User: The target is a PapB/FocB family fimbrial expression transcriptional regulator from Enterobacteriaceae: METFKFTCKKNIKPGSIYHDQLMLLAELAKINSERVISALDDHLVNGMSRKDACKKNEVSQGYLSLSLRRIFHANELITQIIKYYTKDNME

The starting antibody Fv, with heavy (HC) and light (LC) chains each numbered sequentially: VH: QVQLVQSGAEVKKPGASVKVSCKASGYTSRFNSIHWVRQAPGQGLEWMGRIYLNRDFIKYAPRLQDRVTMTRDTSTSTVYMELSSLRSEDTAVYYCARHDPLSEKYYWGQGTTVTVSS VL: DVVMTQSPLSLPVTLGQPASISCKSSQSLLNIYGISMLHWFQQRPGQSPRRLIYKVSNRASGVPDRFSGSGSGTDFTLKISRVEAEDVGVYYCMQSKGSVPTFGQGTRLEIK

Computed backbone of the complex, before any changes:
Amino acid sequence: METFKFTCKKNIKPGSIYHDQLMLLAELAKINSERVISALDDHLVNGMSRKDACKKNEVSQGYLSLSLRRIFHANELITQIIKYYTKDNME
Amino acid sequence: QVQLVQSGAEVKKPGASVKVSCKASGYTSRFNSIHWVRQAPGQGLEWMGRIYLNRDFIKYAPRLQDRVTMTRDTSTSTVYMELSSLRSEDTAVYYCARHDPLSEKYYWGQGTTVTVSS
Amino acid sequence: DVVMTQSPLSLPVTLGQPASISCKSSQSLLNIYGISMLHWFQQRPGQSPRRLIYKVSNRASGVPDRFSGSGSGTDFTLKISRVEAEDVGVYYCMQSKGSVPTFGQGTRLEIK
């Protein structure tokens, strides 16, 4: 019986993604609230803390947490799907 | 074909405000952003901010955030950039530029010359 | 703040000869899949800028294939394989990594 070491899912670090990337991720994750998207932008694109992003944008920390999970899930799917579209497929 | 048409040239005195319009023709998507970029005489390009036509989502350049206001009128597909407390160093050509990340299209308006002189 | 530094700032070129413009960012634009949010714009005399290249190496629609872009991370290059008279103007790189894009200083291309 072989034992596998599973790699944990990568979280998106604060300040680590691009604005246009976030806008596409939010569309895929079906996040439509402008206040929530603004809080996600402040946190994921610009590196603001979750607490401060929530306060600035008048979003509950629970709702931001839910939205972050949806963004992380969408991003994880994309990191796997993009392997089908990269230039490695062109030999 | 998509075009961006800007309002005409303005001459202003120091301390006044100026409001430049930018009208987009053609289809716009949820991802189309309008950027404002200015160019002082003989100088390079300076990004001023970004506004979406279809969303209440605006970002200002930190250096200008206290003096710049961007607004939109979605019924006419027009965005506005207002710069207050004008100084002589605000003399520039002000451009709007439309970015669509889905099609990777990027179009510039014709520019609006704003002259601030005492 | 991501500072974009271009060189040279002035580039006289003989018609039909190649030209190369360097753009350097103060921080890496690279993700783990090799995508960099680095773009090139051309401004002909008396005209508005137009986009030439997006995401390092993709030519915008209508841009001749004599224009090419390359680079990764912090170092990027715009090349023109054979300069034509219509290529006179100022070339800018721009990064869009964060919420605040920044431009390089510009490179003025002239025919000598």

Model: All structures and binding outcomes here are computed predictions, not measurements.

User: The first step changes HC phenylalanine 57 to histidine and LC serine 99 to lysine. Phe57 rests against target His19, Met23, Ile37 and Ser38, while Ser99 hydrogen-bonds to target Asp41 and Asn46. Should I expect a boost in binding?

Model: No, expect a decline. No reliable pose emerges, but histidine may cover the hydrophobic patch poorly, or lysine may crowd serine's site.

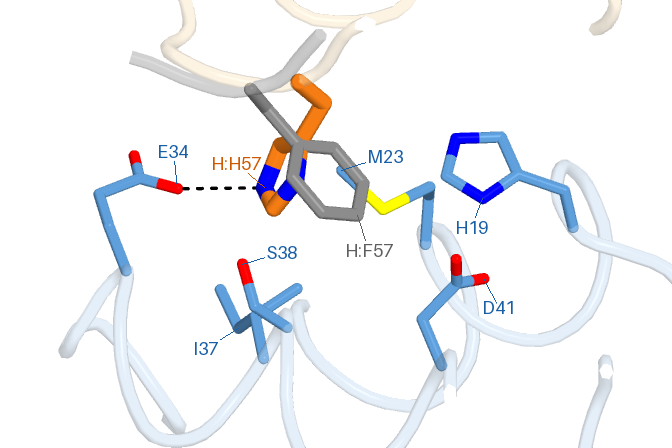
HC phenylalanine 57 (gray) to histidine (orange), with target His19, Met23 and Ile37 in blue. In every panel, a dashed line is a polar contact in that particular model; a bond that most other predictions lack is treated as absent in the text.

User: HC Tyr52 hydrogen-bonds to target His19 and touches Met23; LC Lys97 lies against target Tyr18. Changing tyrosine 52 to histidine and lysine 97 to valine would impair recognition: true or false?

Model: True, predicted recognition is impaired. The pose is uncertain, though the shorter side chains may not reach their partners.

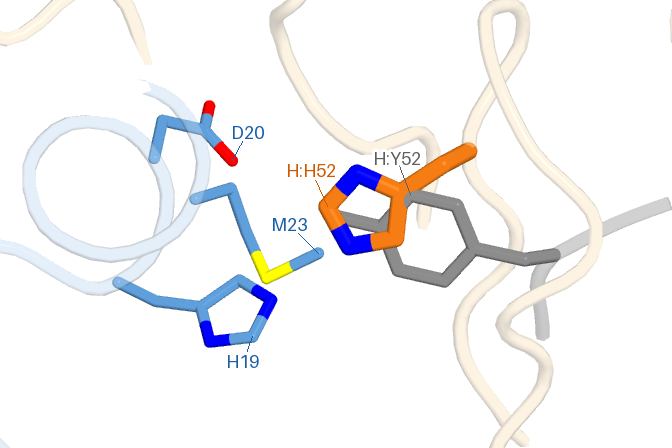
HC tyrosine 52 to histidine, near target His19 and Met23.

User: Predict how HC tyrosine 52 to lysine and HC aspartate 56 to asparagine affect complex formation. Asp56 hydrogen-bonds through its backbone to target Glu34, leaving two negative charges close.

Model: Complex formation is predicted to be strongly disfavoured. The new contacts are unclear, but a charge replacing the ring beside target Met23 is plausibly costly.

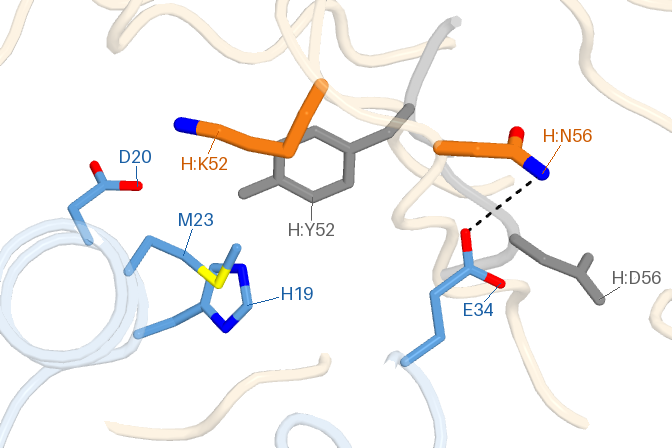
HC tyrosine 52 to lysine and aspartate 56 to asparagine, with target His19, Met23 and Glu34.

User: HC Phe31 covers target Met23, Leu24 and Glu27. Is weaker binding predicted for HC phenylalanine 31 to tyrosine with HC tyrosine 52 to threonine?

Model: Yes, weaker binding is predicted. The variant cannot be placed reliably; threonine may be too short to span target His19 and Met23.

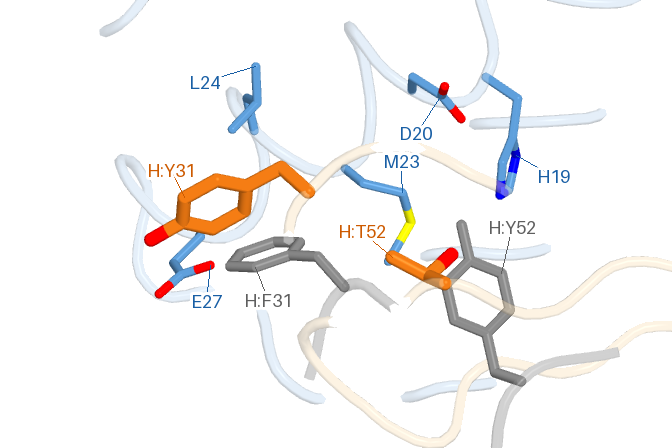
HC phenylalanine 31 to tyrosine and tyrosine 52 to threonine, with target His19, Met23 and Leu24.

User: Is HC tyrosine 52 to tryptophan, with LC lysine 97 to isoleucine beside target Tyr18, an improvement?

Model: No, a predicted regression, again with an unsettled pose. An aromatic ring alone may not suffice at HC 52, though losing the lysine could also matter.

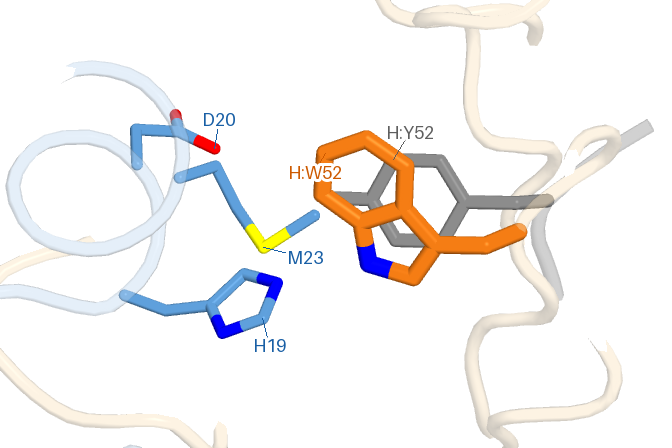
HC tyrosine 52 to tryptophan, overlaid on the parent's pose near target His19 and Met23.

User: Tag HC phenylalanine 57 to lysine plus HC leucine 102 to glutamate as better, worse or tie. Leu102 only grazes target Leu24.

Model: Worse, by a large predicted margin. The geometry is unresolved, but both changes risk putting charge against hydrophobic surface.

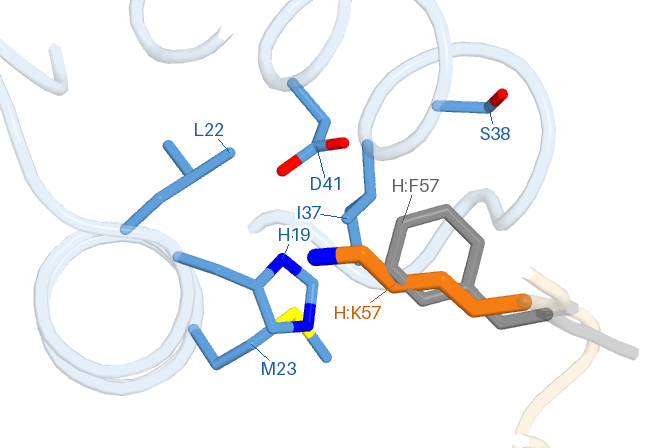
HC phenylalanine 57 to lysine, overlaid on the parent's pose near target Met23 and Ile37.

User: Should I expect a boost from HC phenylalanine 31 to leucine and HC arginine 55 to serine? Both original residues contact target Met23.

Model: No, expect a decline, so the starting design remains the parent. Smaller side chains may leave Met23 less covered, though no dependable pose confirms it.

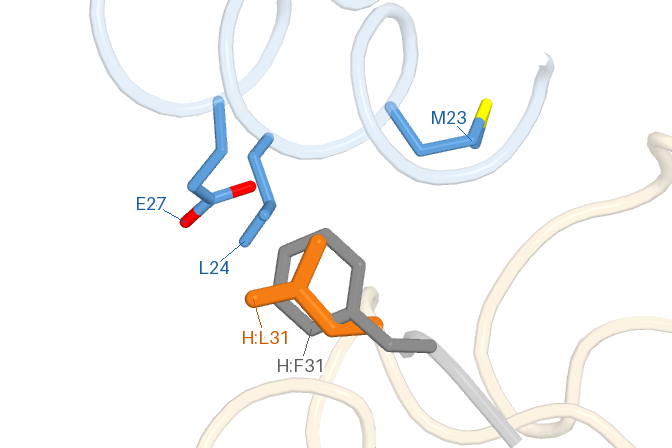
HC phenylalanine 31 to leucine, with target Met23, Leu24 and Glu27.

User: HC Asp56 sits by target Glu34, and LC Asn31 brushes target Tyr18. Changing aspartate 56 to asparagine and asparagine 31 to glycine would impair recognition: true or false?

Model: False; predicted recognition improves, and this becomes the parent. HC Asn56 hydrogen-bonds to Glu34 without the like charge, and the LC Gly31 backbone bonds to Tyr18. Either could help. Since Asn56 is acceptable here, HC Lys52 looks the likelier cause of the third step's drop.

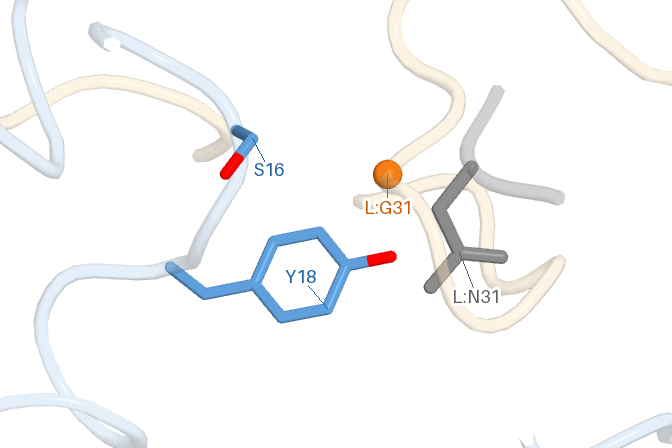
LC asparagine 31 to glycine near target Ser16 and Tyr18, with the old binder overlaid on the new pose.

User: Predict the outcome of LC tyrosine 33 to asparagine and LC isoleucine 35 to glutamate. Tyr33 hydrogen-bonds to target Asn75, and the Ile35 backbone to target Tyr18.

Model: Complex formation is predicted to be about the same, so the parent stays. LC Asn33 touches and hydrogen-bonds to Tyr18, perhaps just trading one bond for another. LC Glu35 keeps the backbone bond, which needs no particular side chain.

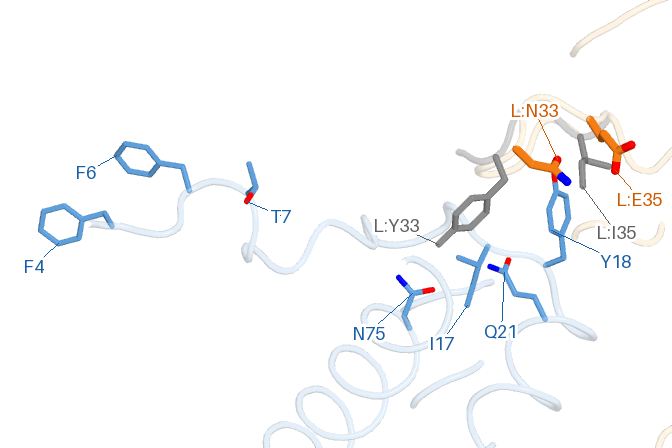
LC tyrosine 33 to asparagine and isoleucine 35 to glutamate, with target Tyr18 and Asn75.

User: Is weaker binding predicted for LC tyrosine 33 to asparagine with HC phenylalanine 57 to tyrosine? Phe57 now contacts target His19, Met23, Glu34, Ile37 and Ser38.

Model: No, better binding is predicted, and both changes carry forward. HC Tyr57 keeps most of the packing and hydrogen-bonds to target Asp41, while LC Asn33 again engages target Tyr18. LC Lys97 gains bonds to the target backbone, though LC Ser99 loses its bond to Asp41. Adding a hydroxyl while retaining the ring plausibly helps, but that change is not isolated.

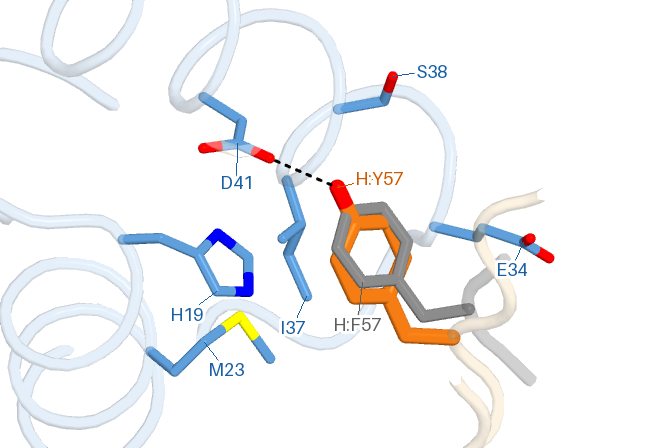
HC phenylalanine 57 to tyrosine, with target Met23, Ile37 and Asp41.

User: Is LC glycine 31 to lysine with LC isoleucine 32 to leucine an improvement? Their backbones bond to target Tyr18 and Ser16 respectively, and Ile32 touches target Ile17.

Model: No, predicted binding is neither better nor worse, and neither change is kept. LC Lys31 bonds to the backbone of target Gly15, Ile17 and Val45, and LC Leu32 rests on Ser16. Losing the old backbone bonds may offset those gains.

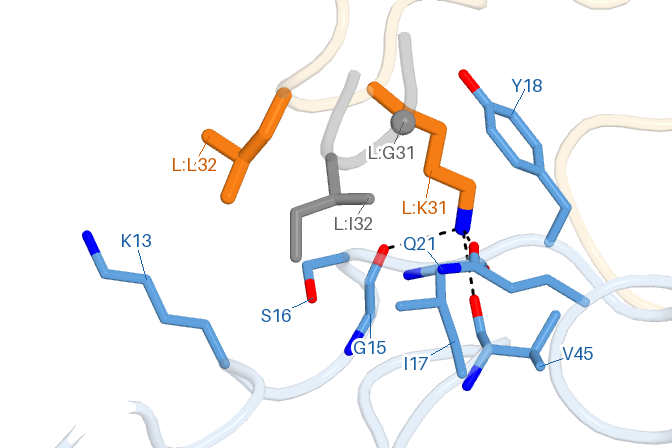
LC glycine 31 to lysine and isoleucine 32 to leucine, with target Ser16, Ile17 and Tyr18.

User: HC Arg55 touches target Met23 and forms a salt bridge with Glu27; LC Asn33 bonds to target Tyr18. Tag arginine 55 to tryptophan plus asparagine 33 to phenylalanine: better, worse or tie?

Model: Far worse, as modelled. HC Trp55 lies against target Met23 and Ile37, and LC Phe33 against target Gln21. This packing apparently cannot replace the salt bridge and hydrogen bond.

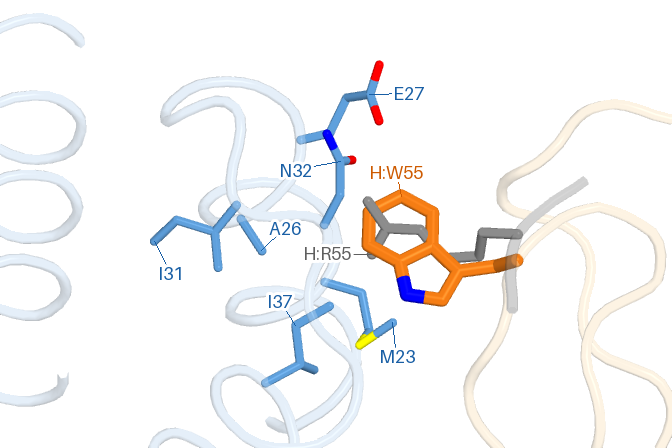
HC arginine 55 to tryptophan, with target Met23, Glu27 and Ile37.

User: Should I expect a boost from HC glutamate 104 to tyrosine and LC serine 99 to histidine? Glu104 sits near the like-charged target Asp20. Ser99 touches target Asp41 and bonds to Asn46 through both backbone and side chain.

Model: No, expect a decline. HC Tyr104 removes the repulsion but finds no stable partner. LC His99 contacts target His19 and Asp41 and keeps only the side-chain bond to Asn46, so its bulk may fit poorly.

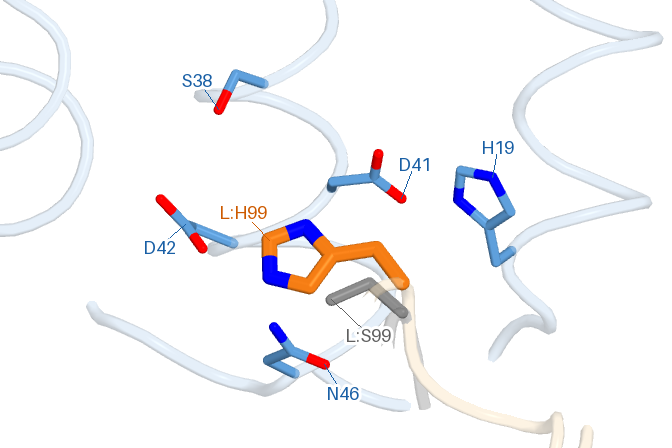
LC serine 99 to histidine, with target His19, Asp41 and Asn46.

User: Returning to the partners of target Glu27 and Tyr18, HC arginine 55 to tryptophan with LC asparagine 33 to tyrosine would impair recognition: true or false?

Model: True, predicted recognition is impaired. HC Trp55 again trades the salt bridge for packing, and LC Tyr33 meets target Gln21 instead of Tyr18. The drop is smaller than with LC Phe33, suggesting that position prefers some polarity.

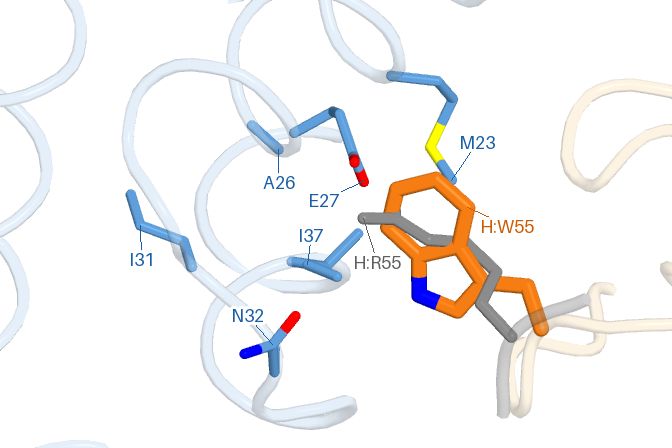
HC arginine 55 to tryptophan, near target Met23, Ala26 and Glu27.

User: Predict the outcome of HC phenylalanine 31 to tyrosine and HC tyrosine 52 to asparagine. Phe31 now touches target Leu24 and Glu27, and Tyr52 still bonds to target His19.

Model: Complex formation is predicted to be disfavoured. HC Tyr31 preserves the packing, while HC Asn52 touches target Met23 but loses the His19 bond. HC Arg55 also loses its salt bridge, and these losses probably explain the decline.

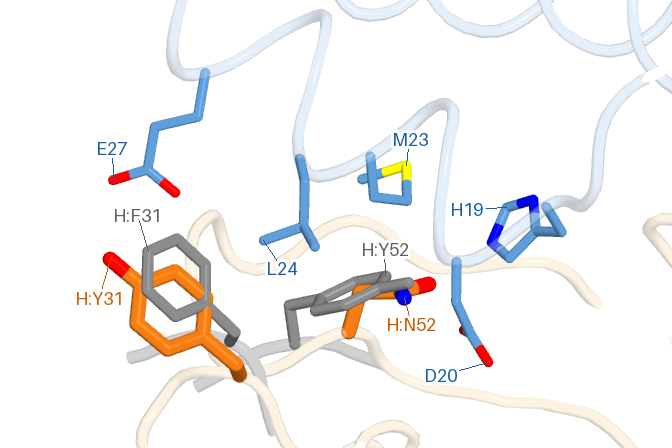
HC phenylalanine 31 to tyrosine and tyrosine 52 to asparagine, with target His19, Met23 and Glu27.

User: Is HC isoleucine 58 to threonine with LC glycine 98 to leucine an improvement? Ile58 skims target Glu34, and Gly98 skims target His19, Val45 and Asn46.

Model: Yes, a predicted improvement, making this the parent. The HC Thr58 backbone bonds to Glu34, and HC Tyr57 regains contact with His19, perhaps because the loop settles closer. LC Leu98 remains peripheral, so its contacts explain no gain.

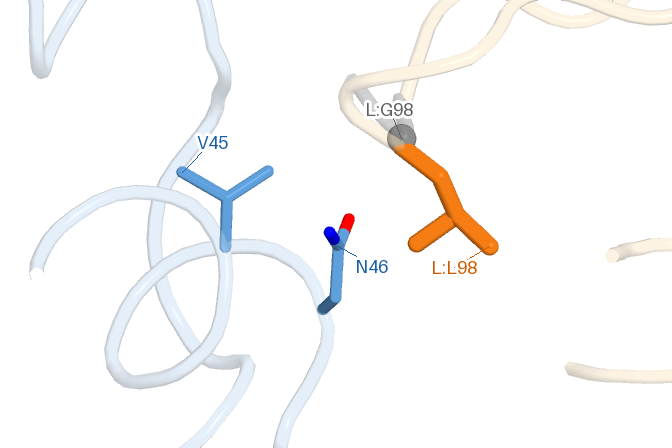
LC glycine 98 to leucine, with target Val45 and Asn46.

User: Which design is best overall?

Model: The latest parent, carrying HC Asn56, Tyr57 and Thr58 with LC Gly31, Asn33 and Leu98. It is predicted to bind far better than the start, with moderate confidence in the interface.

Its sequence: VH: QVQLVQSGAEVKKPGASVKVSCKASGYTSRFNSIHWVRQAPGQGLEWMGRIYLNRNYTKYAPRLQDRVTMTRDTSTSTVYMELSSLRSEDTAVYYCARHDPLSEKYYWGQGTTVTVSS VL: DVVMTQSPLSLPVTLGQPASISCKSSQSLLGINGISMLHWFQQRPGQSPRRLIYKVSNRASGVPDRFSGSGSGTDFTLKISRVEAEDVGVYYCMQSKLSVPTFGQGTRLEIK

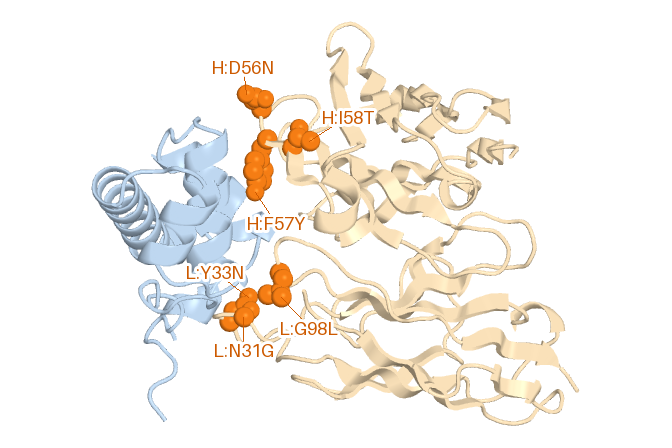
The final complex, with the target pale blue, the binder pale orange and changed side chains as orange spheres.

User: What does this target want from a binder?

Model: Changes come in pairs, so individual preferences are inferred. Around target His19, Met23 and Leu24, the predictions favour aromatics: HC Phe31 for packing, with HC Tyr52 and Tyr57 also hydrogen-bonding to target His19 and Asp41. They favour HC Arg30 and Arg55 opposite target Glu27, and neutral polar residues at HC 56 and 58 near target Glu34. Target Tyr18 and its loop suit LC Gly31, Asn33 and Lys97, while target Asn46 suits the small LC Ser99.

The predictions argue against replacing HC Tyr52, putting lysine at HC 52 or 57, enlarging LC Ser99, or trading the polar contacts of HC Arg55 and LC Asn33 for aromatic bulk.